Shaping a nanobody against a Hymenobacter DUF7674 protein

A leucine on a helix, just past a short glycine-serine loop, marked the site where a nanobody met its target, a DUF7674 domain-containing protein from Hymenobacter. All structures and binding effects described here came from calculation rather than experiment.

Target sequence, possibly one domain of the protein: MISPTHVKEFLVSHFPELAPELNVPENQHSLPRQLRIFAVFTQQAAEEGSLTTLKECLVVADLLRAEDEQLAHAIQNTYLRGLHFKQNAYSAQLARLLMPTQLYAVFARN

Starting nanobody: QVQLVETGGGLVQPGGSLRLSCTASGFTVSKHDMTWYRQAPGKQRELVAVILTKDDDTNYTDSVRGRFTISRDNTKNMVYLQMNSLKPEDTAVYYCNVAGSKSWGQGTQVTVSS

Backbone model:
């Protein structure tokens, strides 16, 4: 059970390397800022070819999307819009390949 | 020196099977996310399958799902692509690579023709 106020802790539990940036005071209580940080991290994994990390990011994003409507809205409008996967054929193929089905359905509509 | 050599391609009839092999040297395949790509004449190289370091998790494009299987043998430092129920649209040069690498081997030609 993940509430919008616990997204930072959930992200850090899966991706400890995000802790320094997520714990900056301006970010600690801002769901949009936390999800933008997560989107940049996800994008970097794709660009670096770290597909295991990329898949984990996309699975975590889908878990957050599924928790409630506030998180679903934030994933759609902040996280997914912060991904630049449609800008080249390789990253578009990665999205099609690795995103969980329901996350991809939301991503494809954006 | 890092090298990847693809073998096992050939001419096969529709409905047939082939097993492609990718022999790696200069690095350990079990420590990297590994990919198979293919490139048909006049088309862009496209991703076909991946095998991830975590739990050897595999993922496939829709056009090959259920027909192709990526696997690896860490003791031989090799990656495989088992291709079943081959169709003419599977005709391409097939390449294996480390995910994210822009350095390509020669590939192996697969031709599916009646």
């Amino acid at each position: 059970m993940i509430s919008p106020t616990h997204v930072k802790e959930f992200l850090v539990s899966h991706f400890p390397e995000l802790a320094p940036e997520l714990n900056v005071p301006e970010n600690q209580h801002s769901l949009p800022r936390q999800l933008r940080i997560f989107a940049v991290f996800t994008q970097q994994a794709a660009e670096e070819g770290s597909l295991t990390t990329l898949k984990e990011c996309l699975v975590v994003a889908d878990l957050l999307r599924a928790e409630d409507e506030q998180l679903a809205h934030a994933i759609q409008n902040t996280y997914l819009r912060g991904l630049h996967f449609k800008q080249n054929a390789y990253s578009a193929q990665l999205a099609r390949l690795l995103m969980p089905t329901q996350l991809y359905a939301v991503f494809a509509r954006n | 020196q890092v090298q990847l050599v693809e073998t096992g391609g050939g001419l096969v009839q529709p409905g047939g099977s082939l097993r492609l092999s990718c022999t790696a040297s200069g690095f350990t395949v079990s420590k990297h996310d590994m990919t198979w790509y293919r490139q048909a004449p006049g088309k862009q190289r496209e991703l076909v399958a991946v095998i991830l370091t975590k739990d050897d998790d595999t993922n496939y494009t829709d056009s090959v799902r259920g027909r192709f299987t990526i696997s690896r043998d860490n003791t031989k430092n090799m990656v495989y692509l088992q291709m079943n129920s081959l169709k003419p649209e599977d005709t391409a040069v097939y390449y294996c690579n480390v995910a994210g690498s822009k350095s390509w081997g020669q590939g192996t030609q697969v031709t599916v023709s009646s």

Numbering ran sequentially along each chain, with no antibody scheme applied. That leucine, the target's Leu51, lay against the binder's Asp33 in CDR1, Val50 and Leu52 in CDR2, and Ala99 in CDR3. The binder's Asp33 and Thr53 hydrogen-bonded to the target's Thr52, while its Lys54, Asp57 and Asp62 formed salt bridges with the target's Glu56, Lys55 and Arg96, respectively. Each variant was built on and compared with the incumbent, the best design up to that point. All replacements were in the binder.

1. N59E left predicted binding about the same. In CDR2, Asn59 had hydrogen-bonded to the target's Lys55 and rested against its Leu97 and Leu98. Glutamate kept both leucine contacts and formed a salt bridge with the lysine. An exposed ion pair must compete with water, which may explain why it brought no advantage.

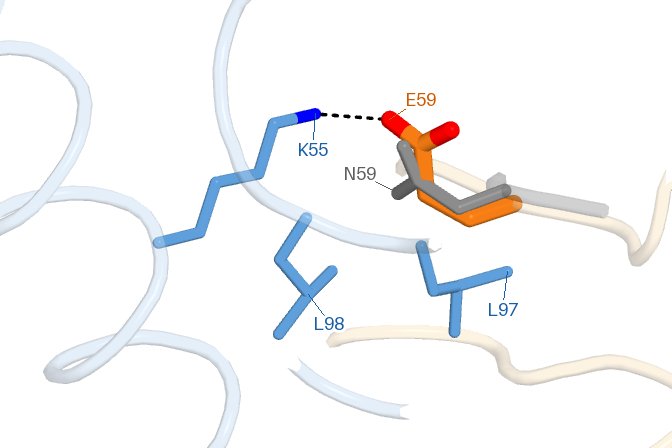
N59E beside Lys55, Leu97 and Leu98, with the old side chain gray, the new one orange and target residues blue. Only one of the repeated predictions is pictured each time, with dashes for its possible hydrogen bonds; the text counts only contacts that most of the models share.

2. L52I + T53N + N59Y, all in CDR2, weakened predicted binding. Ile52 touched the target's Leu51 and Thr52 but no longer its Lys55, and Asn53 lost both kinds of hydrogen bond that Thr53 had made to Thr52. Tyr59 kept the bond to Lys55, and the binder's Asp55 gained a salt bridge with that lysine. The lost bonds were a plausible cause, though not an isolated one.

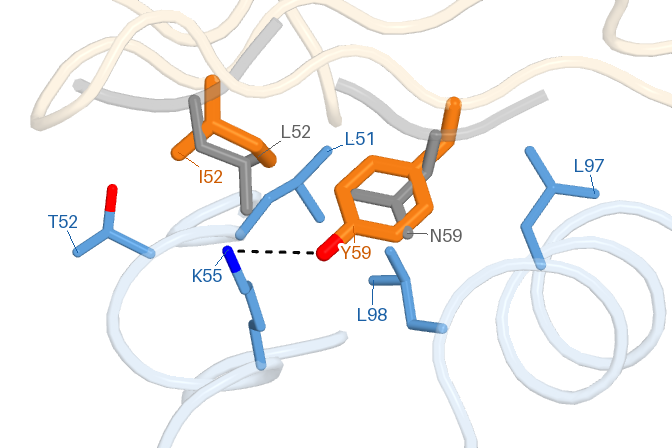
N59Y and L52I with the target's Leu51, Thr52, Lys55, Leu97 and Leu98.

3. With L52G + N59Y + A99T, predicted binding was weaker, and the binder could not be placed reliably. Glycine removed a side chain that had covered the target's Leu51 and Lys55, while threonine added a branch where Ala99 had met its Gly49 and Leu51. Any of the three replacements could have contributed.

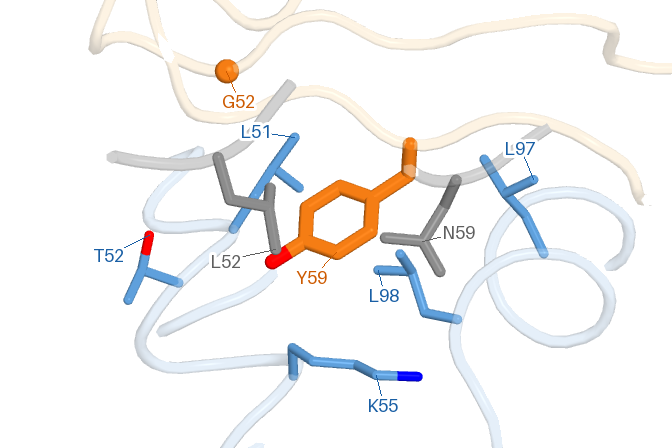
N59Y and L52G near the target's Leu51, Thr52, Lys55, Leu97 and Leu98.

4. D33A + N59W + G100R made predicted binding far weaker. No trustworthy complex emerged. Alanine could not supply Asp33's side-chain hydrogen bonds to the target's Leu51 backbone and Thr52, but large residues also arrived at position 59 and at CDR3 position 100, so the cause stayed open.

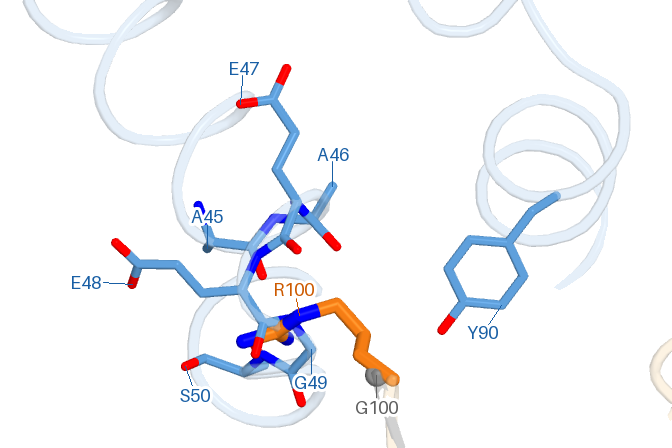
G100R, laid onto the earlier design's pose, near the target's Glu47, Glu48, Gly49 and Tyr90.

5. L52F alone gave much weaker predicted binding, and the docking became uncertain. Leu52 had fitted against the target's Leu51 and Lys55. Phenylalanine is also hydrophobic, but its broad, rigid ring may have been too much for that space.

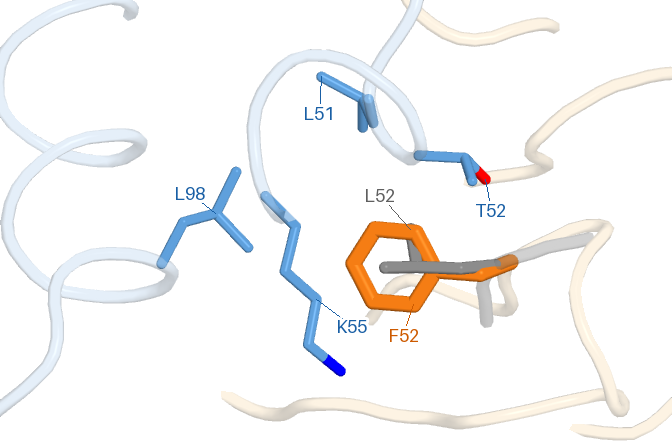
L52F with the target's Leu51, Thr52, Lys55 and Leu98.

6. Predicted binding was weaker for T35L + K54V + A99P. In CDR1, Leu35 reached the target's Leu51, which Thr35 had only grazed, and Pro99 kept alanine's contacts. Val54, however, traded the salt bridge with the target's Glu56 for contact with its Thr52, and the binder's Thr53 lost its backbone hydrogen bond. The added packing apparently did not cover these polar losses.

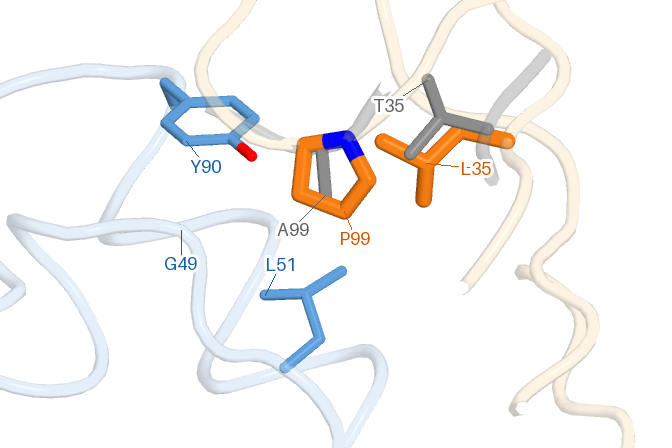
A99P and T35L near the target's Gly49, Leu51 and Tyr90.

7. D33M + L52M + A99L produced far weaker predicted binding, with no dependable placement. All three positions had bordered the target's Leu51. Methionine could not reproduce Asp33's hydrogen bonds, and leucine may have crowded the space Ala99 had filled, but their effects could not be separated.

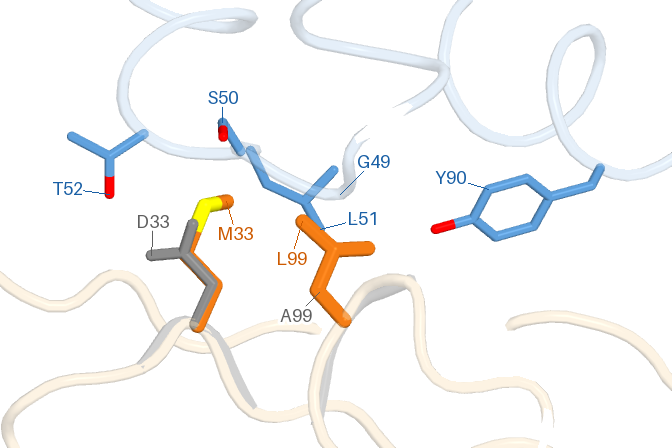
D33M and A99L, laid onto the earlier design's pose, near the target's Gly49, Leu51 and Thr52.

8. After V50W, predicted binding was much weaker and the binder's position was unresolved. Val50 had nestled against the target's Leu51 and Leu97. Tryptophan suited that greasy patch chemically, so its size was the likelier problem.

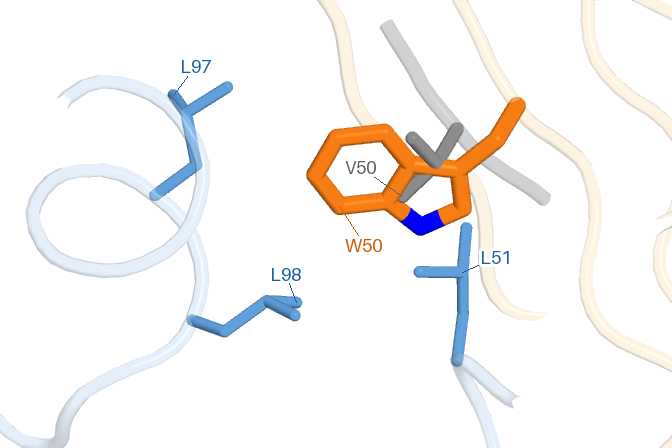
V50W with the target's Leu51, Leu97 and Leu98.

9. G100D weakened predicted binding. Gly100 had only brushed the target's Gly49 and Tyr90, and aspartate made fuller contact with Gly49. That contact did not explain the decline, though a negative charge near the target's Glu47 and Glu48 may have been unwelcome.

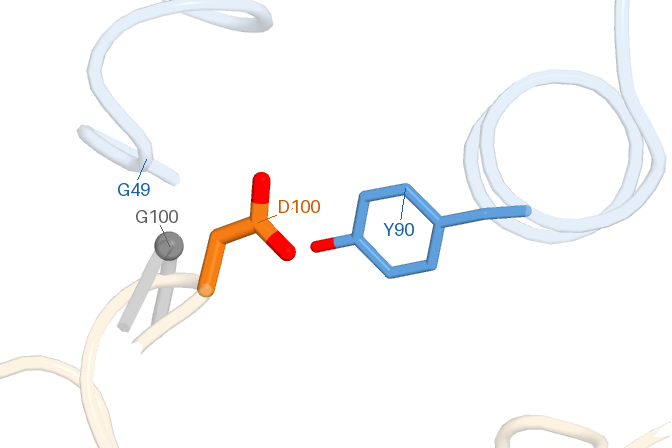
G100D beside the target's Gly49 and Tyr90.

10. L52M made no real difference to predicted binding. Methionine kept leucine's contacts with the target's Leu51 and Lys55 and added Thr52. The binder's Asn59 gained a hydrogen bond to the target's Leu97 backbone, while its Asp33 lost packing against Thr52. A flexible chain seemed acceptable here, which pointed suspicion in variant 7 toward the other two replacements.

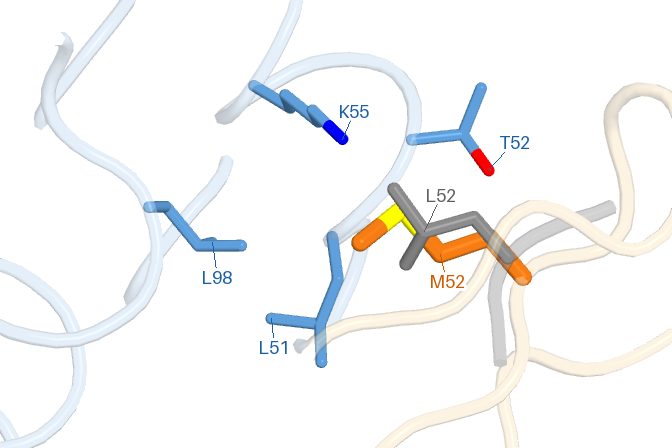
L52M with the target's Leu51, Thr52, Lys55 and Leu98.

11. T35V + L52H + G100Y gave stronger predicted binding and became the incumbent. His52 retained contact with the target's Leu51 and Lys55, and both touched and hydrogen-bonded to its Thr52, something a small polar ring can do and phenylalanine cannot. Tyr100 spread across the target's Glu47, Gly49 and Tyr90, while Val35, like threonine, scarcely reached Leu51. The binder's Asn59 also bonded to the target's Leu97 backbone. The gain could be credited only to the set.

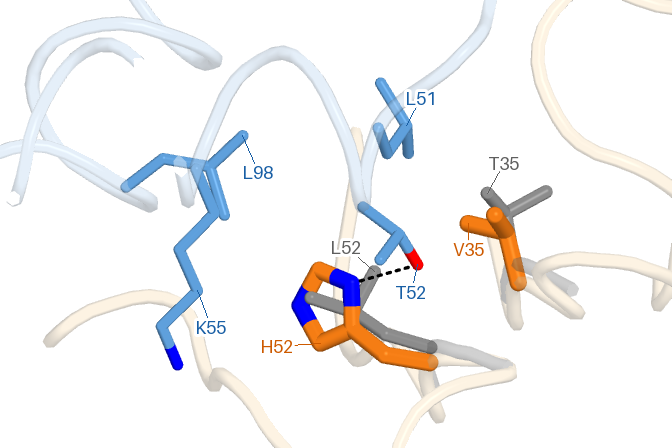
L52H and T35V near the target's Leu51, Thr52, Lys55 and Leu98.

12. With N59D, predicted binding held roughly level, so Asn59 stayed. Aspartate kept the packing against the target's Lys55, Leu97 and Leu98 and formed a salt bridge with Lys55, but lost the hydrogen bond to the Leu97 backbone. Lacking an amide donor, it seemed to have traded one interaction for another.

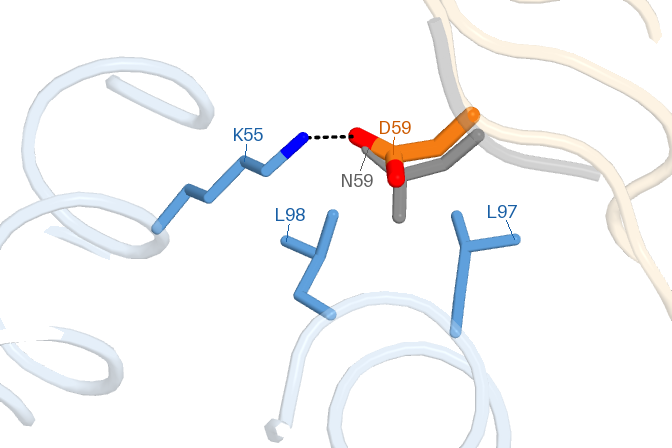
N59D with the target's Lys55, Leu97 and Leu98.

13. D57Y left predicted binding far weaker and yielded no credible binding geometry. Asp57 in CDR2 had paired with the target's Lys55. Tyrosine removed the charge and added bulk, and either could have disrupted that part of the interface.

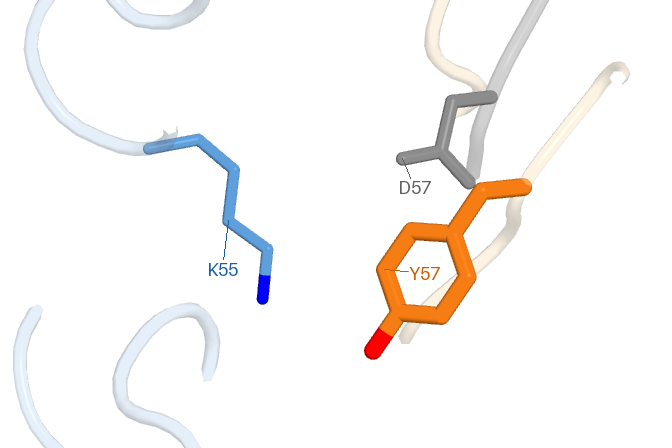
D57Y beside the target's Lys55.

14. Y100N strengthened predicted binding, and this variant took over as the incumbent. Asparagine gave up tyrosine's contact with the target's Tyr90, but hydrogen-bonded to its Glu47 backbone and lay against Glu48 and Gly49. Asparagine resembles the aspartate of variant 9 in size, yet is neutral and can donate a hydrogen bond. That probably suited this acidic edge, although the two were tried in different backgrounds.

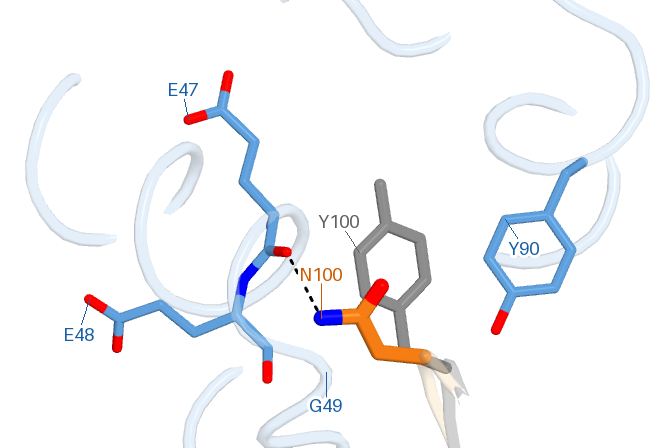
Y100N with the target's Glu47, Glu48, Gly49 and Tyr90.

15. For V50Y + N59V + A99G, predicted binding was far weaker, and no convincing arrangement was found. Val50 and Ala99 had both touched the target's Leu51; one grew into a ring and the other lost its methyl group. Valine could not make Asn59's hydrogen bonds to the target's Lys55 and Leu97. The large ring echoed variant 8, but blame could not be assigned.

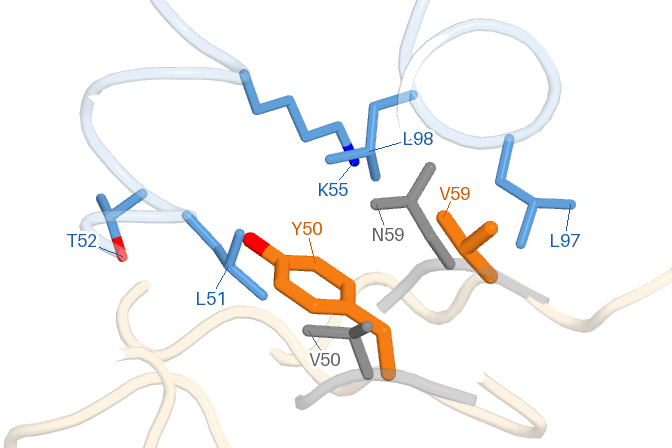
N59V and V50Y near the target's Leu51, Thr52, Lys55, Leu97 and Leu98.

16. V50M resulted in much weaker predicted binding. Methionine kept valine's contact with the target's Leu51 and also reached its Leu98, so the contacts alone did not account for the loss. Together with the tryptophan result, it suggested that this position needed a compact side chain.

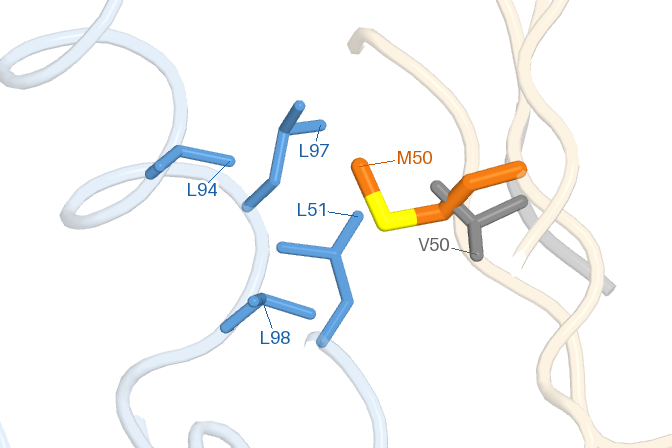
V50M with the target's Leu51, Leu94, Leu97 and Leu98.

17. V35T + K54P + N100G made predicted binding far weaker, and the binder docked differently. Pro54 had no consistent partner in place of the target's Glu56. Position 100 left the target's Glu47, with Gly100 forming a backbone-to-backbone hydrogen bond to its Thr52, and Thr35 grazed its Leu98 instead of Leu51. These contacts reflected a shift of the whole binder more than three local effects.

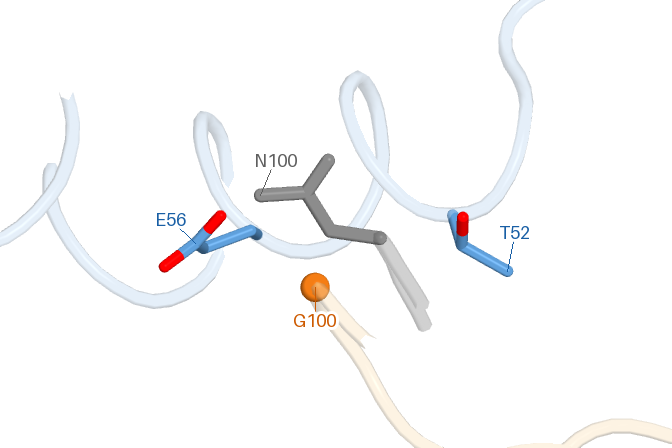
N100G near the target's Thr52 and Glu56, with the old binder laid onto the new pose.

18. Predicted binding became much weaker with K54L, and the complex could not be modelled with confidence. Leucine offered some of lysine's hydrocarbon bulk but none of its charge, suggesting that the salt bridge to the target's Glu56 was what mattered.

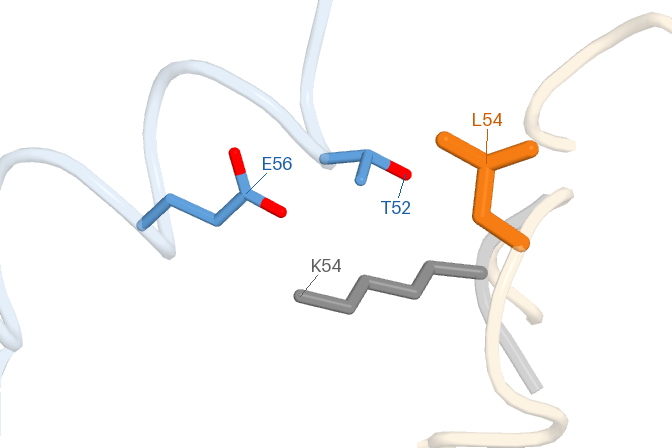
K54L, laid onto the earlier design's pose, near the target's Thr52 and Glu56.

19. K54P by itself also gave far weaker predicted binding, without a well-defined fit. Proline removed the charge that had met the target's Glu56 and may have strained the CDR2 backbone as well. This replacement could therefore have been enough to explain variant 17.

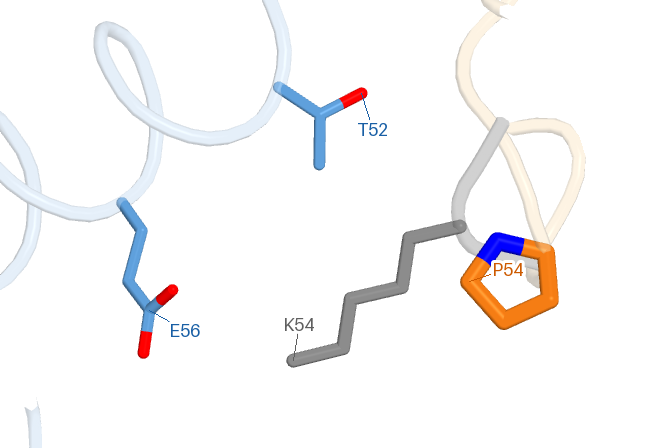
K54P near the target's Thr52 and Glu56.

The best design was variant 14, which carried T35V + L52H + G100N relative to the start. Its predicted binding was far stronger than the starting nanobody's, although the modelled interface was only moderately confident.

Final nanobody: QVQLVETGGGLVQPGGSLRLSCTASGFTVSKHDMVWYRQAPGKQRELVAVIHTKDDDTNYTDSVRGRFTISRDNTKNMVYLQMNSLKPEDTAVYYCNVANSKSWGQGTQVTVSS

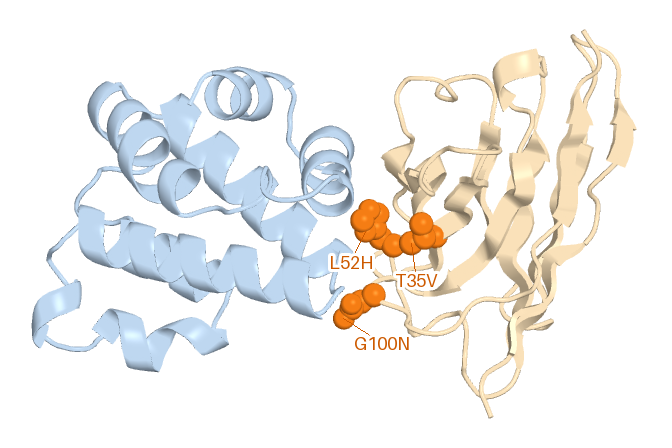
The whole final complex, with the target pale blue, the binder pale orange and side chains that differ from the start as orange spheres.

The predictions favored a close fit around the target's Leu51, with a compact valine at binder position 50 and alanine retained at 99. At position 52, the best design's histidine combined packing with a hydrogen bond to the target's Thr52, though it was never tested alone; leucine and methionine performed alike. The binder's Asp33 and Thr53 also bonded to Thr52, and were replaced only in combinations that fared worse.

The predictions also favored complementary charges in CDR2: Lys54 for the target's Glu56, and Asp57 for its Lys55. Binder position 59 accepted asparagine, aspartate or glutamate, and position 100 did best with a neutral amide bonding to the target's Glu47 backbone. The framework contacts of Leu47 with the target's Tyr90, Gln93 and Leu94, and of Asp62 with its Arg96, went untested. The replacements to avoid, by these predictions, were larger side chains at 50, phenylalanine at 52, uncharged residues at 54, tyrosine at 57 and aspartate at 100.